Scientist: A leucine on one of the target's helices meets both the sheet and a helix of this 79-residue minibinder. The target is an amino acid racemase from Eubacteriales.

Target sequence: MNNQNSHISIGILAGMGPRSTTPFLELVLDQCQIQYGAKDDIDYPHMVVYALPTPYYVDRVNDDRALGQSIIEGTKRLASFGVDYIAIPCNTAHKYYNDIQKNVHTKVLNIIDVTLKNIPKHGKVTVLATETTMETYLYQKGILENGGQYKFVHSWQKQVNAIIAMCKDAEDKNKRLQCWQQLMKDIQEEGVRHVVVACTDLTMLIEENSTLNYIDSSMALAEAVVQEYVKRKKIKQK

Starting binder: MSGYYKRKGDDVLFYVEEIDDEGKLYSGVLFYEDLFYKATFLKEEFEENFEKVEKEVYKEYGVEEFFEVLEEVYEKLRR

A model of the two together, with the target as the first chain:
């Protein structure tokens, strides 16, 4: 009997930032339940989570070469476990996506690409992200190519930066929420209906019953991780 | 004829990405009041209302870097 029982294993290059790791894993597990009805422990995929500390700094100019090299090395180390594909839940890390992918044979999912698939074809869209992510212009270009209109008032970046900084300090959650609510109001006043949340630290601020349509990059990646898993299981069952 | 343009009399910026085969339609990316979108103009409307500018003019609006990214992608696709 020629049974080749092989599992599909998922690599998660995490730790960027450290506090976004467990929320992302919860989203992946939720998607297992939603997409294929995972119930018992055996229904969940093999996963290797490598939490990589990186030389990324919010309050200073980053060494681009050192940061990119750290992420590439971390991806290579994760790939050495023999995982079938890799997800990197960090928008800033995708500045180096092309260099990462060419350094490993393992497929690396692209958080920006999977997020852009969820953006509506019409209307005004904005992006909330770190300056590093914004300065790649990958989301902005993708919005235009999808047929959307990209809106971003220059002063919003200072508000986003302040909110991200507050996410790293757990002492004043009320002020953080007030700043977030003010930013959402400012965005609505510019006629924007669609907000790409392209920073994993901001996912926790997304509120239910908002008049804005949020496209969250963490959720988009989690959906794609499990979609890839389902796709690969179907191929192996043939 | 790709390049950097500005509308006469206001602050509309328009980067021309392509001109159709007949030379009648000018397509590209428009910027005005913190909004970017794809736009197409008839040749006559375009020539009446827009003037060619140096890319450094776009720096005055804080958008030169984004349009440089768009320019680089366009050049790579032509090669």
């Amino acid at each position: 009997m020629n049974n080749q029982n092989s599992h599909i294993s998922i690599g998660i290059l995490a730790g960027m930032g450290p506090r976004s790791t467990t929320p992302f894993l919860e989203l992946v597990l939720d998607q297992c339940q939603i997409q294929y009805g995972a119930k018992d422990d055996i229904d969940y995929p093999h996963m290797v989570v490598y939490a990589l500390p990186t030389p990324y700094y919010v309050d200073r100019v980053n060494d681009d070469r050192a940061l990119g090299q750290s992420i590439i090395e971390g991806t290579k180390r994760l790939a050495s476990f023999g995982v079938d594909y890799i997800a990197i839940p960090c928008n800033t890390a995708h500045k180096y996506y092309n260099d990462i992918q060419k350094n490993v044979h393992t497929k690396v999912l692209n958080i920006i690409d999977v997020t852009l698939k969820n953006i509506p074809k019409h209307g005004k869209v904005t992006v909330l992200a770190t300056e590093t992510t914004m300065e790649t212009y990958l989301y902005q270009k993708g919005i235009l190519e999808n047929g959307g209109q990209y809106k971003f008032v220059h002063s919003w970046q200072k508000q986003v930066n302040a909110i991200i900084a507050m996410c790293k300090d757990a002492e004043d959650k009320n002020k953080r929420l007030q700043c977030w609510q003010q930013l959402m109001k400012d965005i609505q006043e510019e006629g924007v209906r669609h907000v790409v949340v392209a920073c994993t630290d901001l996912t926790m601020l997304i509120e239910e019953n908002s008049t804005l349509n949020y496209i969250d990059s963490s959720m988009a990646l989690a959906e794609a991780v499990v979609q890839e898993y389902v796709k690969r299981k179907k191929i192996k069952q043939k | 004829m790709s390049g950097y343009y500005k509308r006469k009399g206001d602050d509309v910026l328009f980067y021309v990405e392509e001109i159709d085969d007949e030379g009648k339609l000018y397509s590209g990316v428009l910027f005005y009041e913190d909004l970017f979108y794809k736009a197409t103009f008839l040749k006559e409307e375009f020539e009446e209302n827009f003037e060619k500018v140096e890319k450094e003019v776009y720096k005055e609006y804080g958008v030169e870097e984004f349009f440089e990214v768009l320019e680089e992608v366009y050049e790579k696709l032509r090669r």

What surrounds that leucine?

Colleague: That is target L144, touched by binder V29, F36, K38 and F66. Nearby, binder D34 and F36 form backbone hydrogen bonds with target F152 and Y150, pairing the binder's fourth strand with the target's. The binder's third helix covers target Y137, Q140 and K141. However plausible they seem, these structures and all the binding effects are computed, not measured.

Scientist: What does L35→V + K38→E do? On the fourth strand, L35 rests against target K124, Q149 and K151, and K38 against L144.

Colleague: The predicted effect is strongly negative. The candidate has no reliable placement on the target. Shortening one side chain or reversing the other's charge could be responsible.

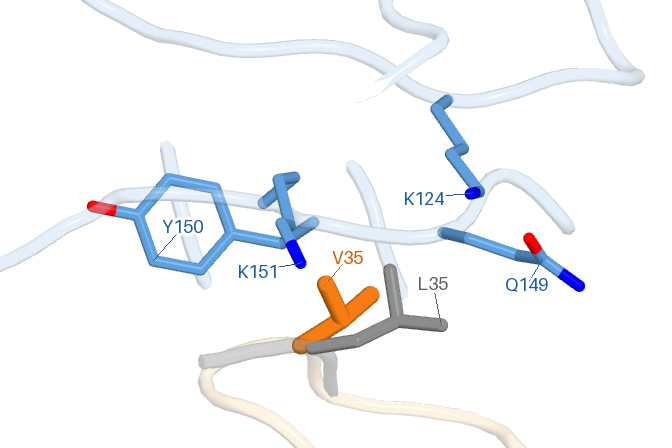
L35→V overlaid on the earlier pose, with the old side chain gray, the new one orange, and target K124, Q149, Y150 and K151 blue. The close-ups each come from a single predicted structure, whose polar contacts are dashed; some don't hold up in repeat predictions, and the text doesn't count them.

Scientist: And E33→W + L70→S? Loop residue E33 has a backbone hydrogen bond with target K151, while L70, on the third helix, grazes K141.

Colleague: Predicted affinity is far lower. No trustworthy bound arrangement emerges, so contacts cannot explain the loss.

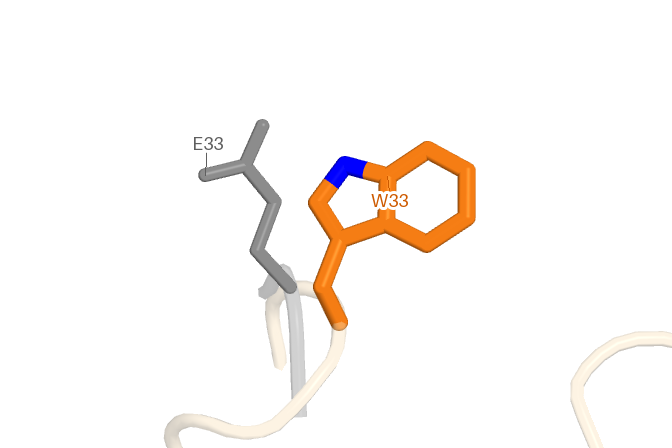
E33→W overlaid on the earlier pose, with no target residue near enough to draw.

Scientist: What about E33→R + D34→S? Besides their backbone bonds to target K151 and F152, this loop pair touches K151, F152 and V153 through D34.

Colleague: The modelled interface deteriorates sharply. Both bonds survive, and binder G62 adds one to target H154, but S34 lies against K151 alone. Binder E65 also loses its bond to Y137, and F66 its contact with K141. Poorer loop packing may contribute, though neither edit is isolated.

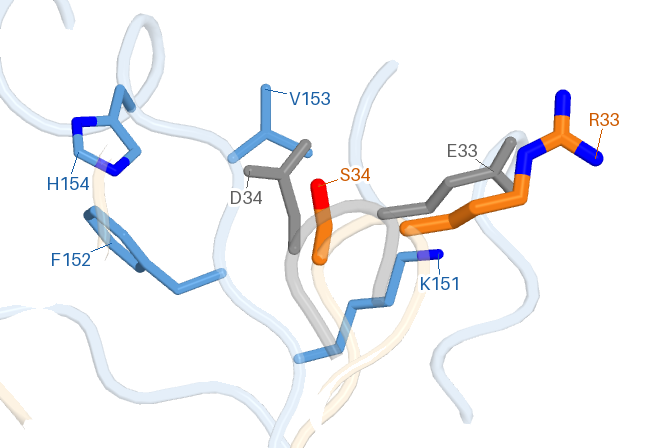
E33→R + D34→S with target K151, F152, V153 and H154.

Scientist: Suppose it is D34→N + F66→L. D34 has those same contacts, and F66 spans target Y137, Q140, K141 and L144.

Colleague: Predicted affinity is about unchanged, so the starting sequence remains the working design. N34 keeps the backbone bond and touches F152 and V153. L66 reaches only Y137 and Q140. Binder V29 and K38 let go of L144, while L70 meets it, perhaps compensating.

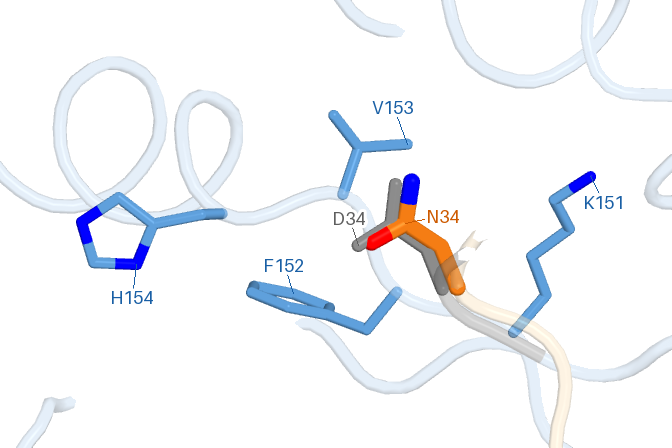
D34→N with target K151, F152, V153 and H154.

Scientist: How does D21→E + V73→T fare? D21 is in a loop with no lasting target contact, and V73, on the third helix, just brushes target K141.

Colleague: It brings a predicted gain and becomes the working design. T73 sits against K141 and hydrogen-bonds to it, while E21 remains unengaged. Threonine is about valine's size but offers lysine a hydroxyl, making it the likelier contributor, although the edits come together.

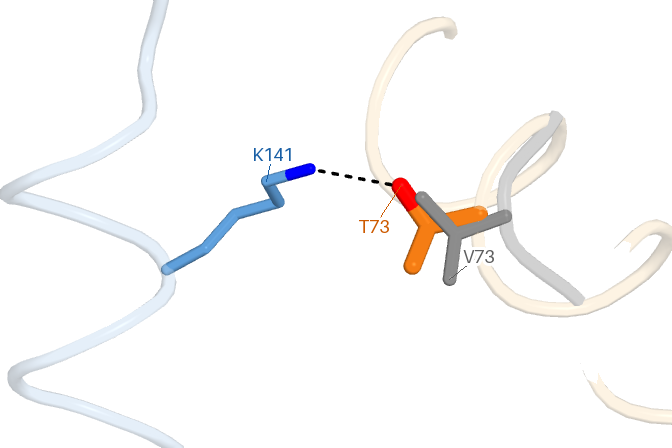
V73→T with target K141.

Scientist: From there, what of E33→Q + D34→R? The old pair makes backbone bonds to target K151 and F152, with D34 touching K151 and V153.

Colleague: The predicted loss is large, and the candidate finds no dependable binding position. Removing negative charges and adding a positive one beside K151 may be unfavorable.

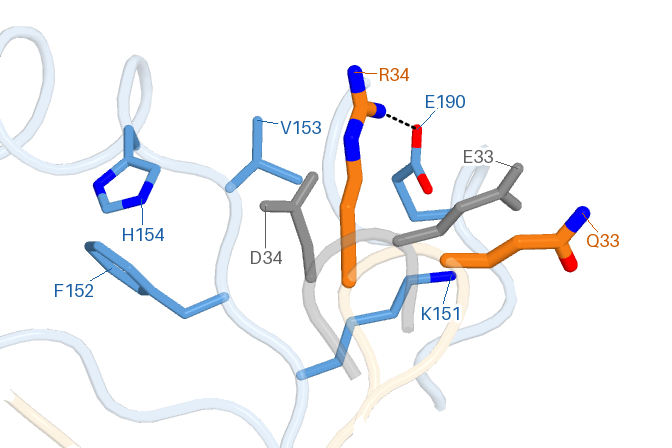
E33→Q + D34→R with target K151, F152, V153, H154 and E190.

Scientist: Then F66→Y + V69→I? F66 covers the target from Y137 to L144, and V69 leans on Y137.

Colleague: The modelled interaction gets much weaker. I69 still meets Y137, but Y66 keeps only Y137 and Q140, and binder E65 leaves Y137 entirely. Leucine at 66 has the same reduced reach without an overall loss, so the added hydroxyl or the extra bulk at 69 may be unsettling the helix.

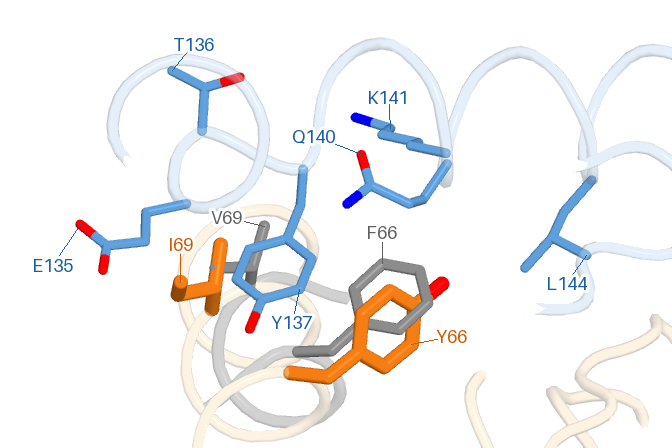
F66→Y + V69→I with target E135, T136, Y137, Q140, K141 and L144.

Scientist: What happens with F36→M + K38→S? Both old residues touch target L144, and F36 also lies against Y150, its backbone partner.

Colleague: Predicted affinity ends up much lower. M36 preserves those contacts, while S38 hardly reaches L144. A flexible chain in place of a ring, together with a short serine, probably covers that hydrophobic patch less well.

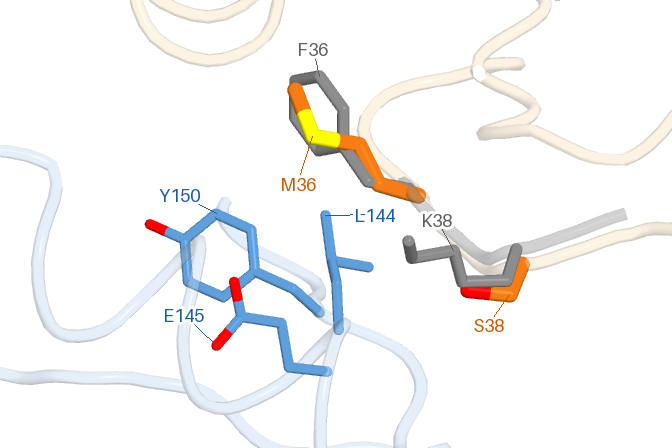
F36→M + K38→S with target L144, E145 and Y150.

Scientist: And K38→E + F66→Y together? K38 and F66 share target L144, with F66 also on Y137, Q140 and K141.

Colleague: The predicted effect is heavily negative, with no credible docked structure. E38 might repel the nearby target E145, but each edit also appears in an earlier losing candidate, so the blame is unresolved.

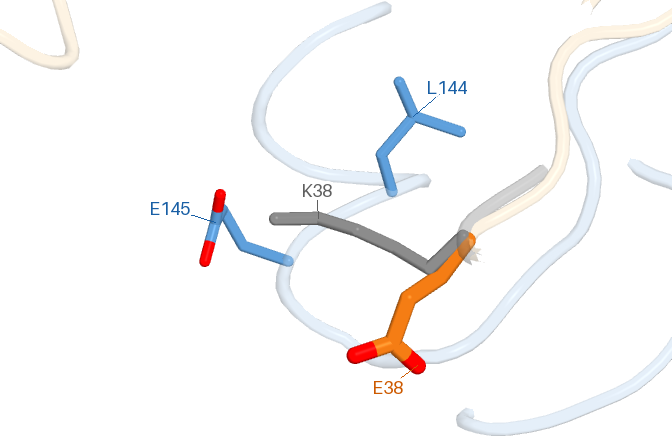
K38→E overlaid on the earlier pose, with target L144 and E145.

Scientist: Consider Y37→Q + L77→R. Strand residue Y37 rests on target Q149, and L77, on the third helix, has no stable partner on the target.

Colleague: The modelled interface improves, and both edits enter the working design. Q37 stays against Q149 and adds a hydrogen bond, while R77 forms a salt bridge with target E145. Either the paired amides or arginine's long, positively charged reach could account for it.

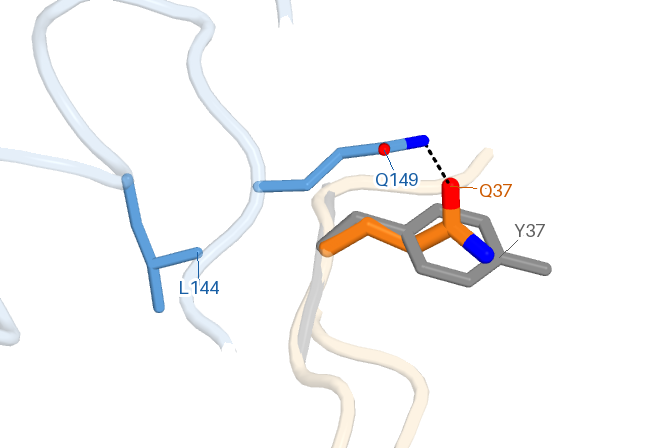
Y37→Q with target L144 and Q149.

Scientist: What follows from L35→S + L70→F? L35 still spans target K124, Q149 and K151, and L70 now presses on K141.

Colleague: A predicted loss. F70 touches both K141 and L144, but S35 retains only Q149. Binder D34 loses K151, F66 loses K141, and the R77 salt bridge goes. Serine is probably too short to cover the lysines' hydrocarbon stems, though the larger F70 may also shift the helix.

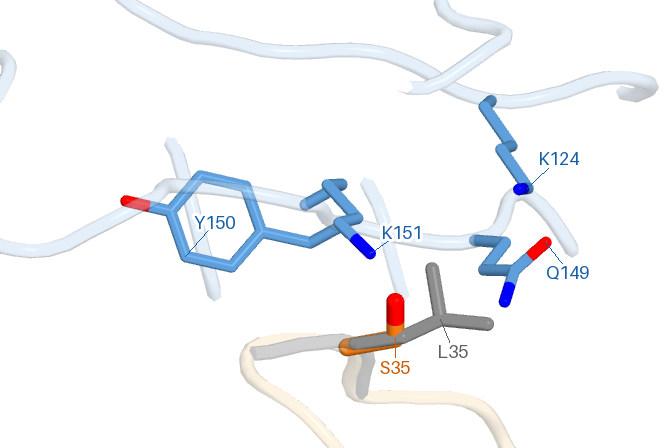
L35→S with target K124, Q149, Y150 and K151.

Scientist: How about K38→R + E65→W? K38 touches target L144, and helix residue E65 both touches and hydrogen-bonds to Y137.

Colleague: The modelled interaction becomes far weaker. R38 and W65 keep those neighbors, but the Y137 bond disappears, as do binder F66's contact and T73's hydrogen bond with K141. The bulkier side chains may disturb how the helix sits.

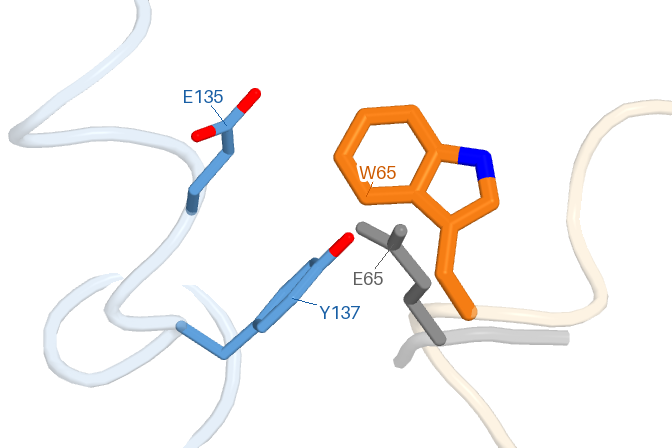
E65→W with target E135 and Y137.

Scientist: And L35→D + F36→L? L35 lies across target K124, Q149 and K151, and F36 across L144 and Y150.

Colleague: Here the modelled interface deteriorates badly. D35 gains a salt bridge with K151 but abandons K124 and Q149, while L36 keeps the old contacts. Binder Q37 loses its bond to Q149, and F66 its contact with K141. The charge pair apparently cannot make up for reduced nonpolar bulk on this strand.

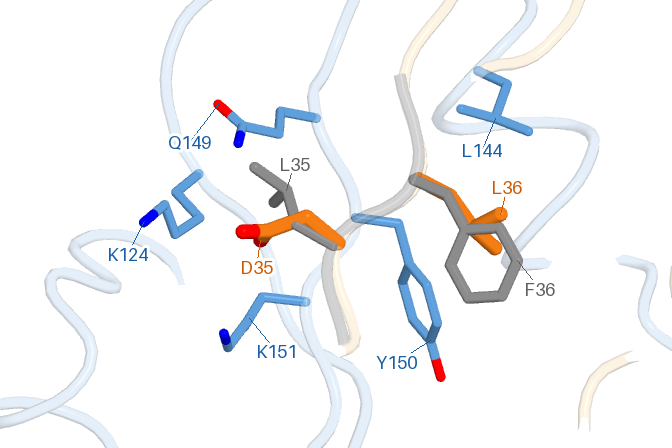
L35→D + F36→L with target K124, L144, Q149, Y150 and K151.

Scientist: What does E17→S + E65→P give? E17, on the second strand, makes no persistent target contact, and E65 has its contact and hydrogen bond with Y137.

Colleague: Predicted affinity is higher, and this becomes the working design. P65 rests against Y137 without the hydrogen bond, so that bond seems dispensable. S17 stays uninvolved. Binder K38 moves from L144 into a salt bridge with E145, and L70 gains L144. Compact, rigid proline may seat the helix better, but a contribution from S17 cannot be excluded.

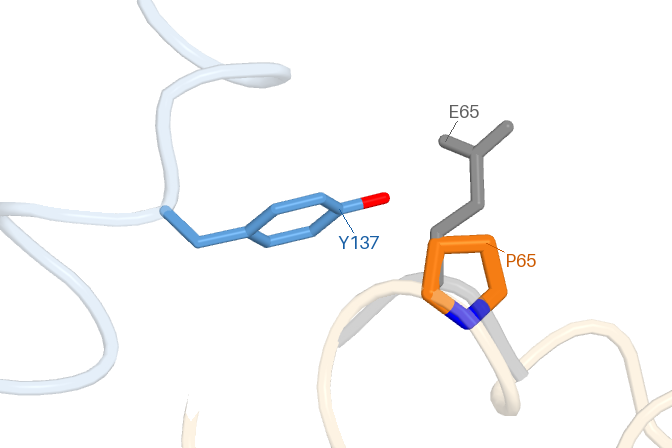
E65→P with target Y137.

Scientist: What about Q37→Y + Y74→S? Q37 hydrogen-bonds to target Q149, and Y74, on the third helix, to E145.

Colleague: The predicted effect is roughly neutral, and the working design stays. Y37 touches Q149 without the bond, S74 has no regular partner, and binder K38 loses E145, while D34 gains contact with F152. Those polar links may matter little, or be compensated. That hints at R77 as the source of the earlier gain, without proving it.

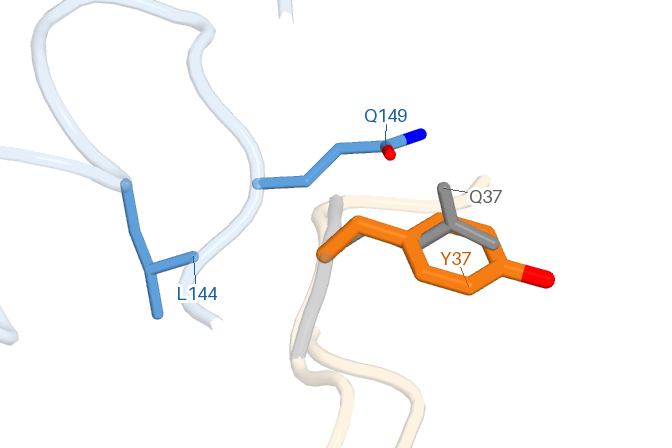
Q37→Y with target L144 and Q149.

Scientist: Which design is best overall?

Colleague: The one carrying E17→S + D21→E + Y37→Q + E65→P + V73→T + L77→R. Its predicted affinity is far higher than the starting binder's, and its interface is modelled with confidence.

Final binder: MSGYYKRKGDDVLFYVSEIDEEGKLYSGVLFYEDLFQKATFLKEEFEENFEKVEKEVYKEYGVEPFFEVLEETYEKRRR

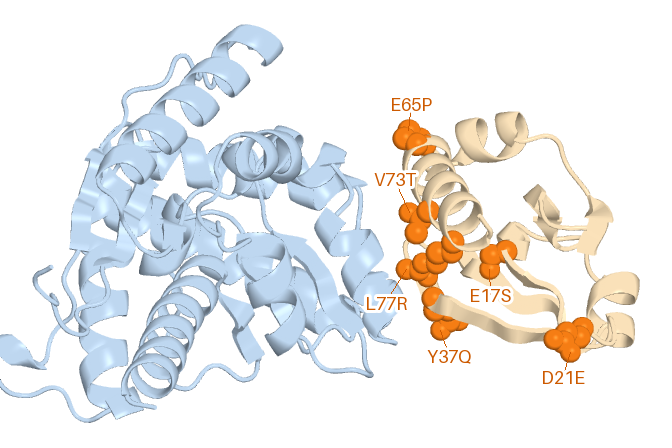
The whole final complex, with the target pale blue, the binder pale orange, and side chains that differ from the start as orange spheres.

Scientist: So what does this target want from a binder?

Colleague: The predictions favor backbone pairing with target Y150 and F152, supported by substantial nonpolar side chains: binder L35 across K124, Q149 and K151, and F36 on L144 and Y150. In the preceding loop they favor E33 with D34, or possibly N34. Position 37 accepts glutamine or tyrosine, and lysine is the safest choice at 38.

On the binder's helix, they favor compact P65 and V69 against target Y137, with hydrophobic F66 and L70 over K141 and L144, though leucine seems tolerable at 66. Further along, polar partners suit the target's charges, with T73 for K141 and R77 for E145.

Since the edits come in pairs, the warnings are tentative. The predictions discourage short or polar residues at 35, losing the ring at 36, positive charge at 33 or 34, an acid at 38, and extra bulk around target Y137.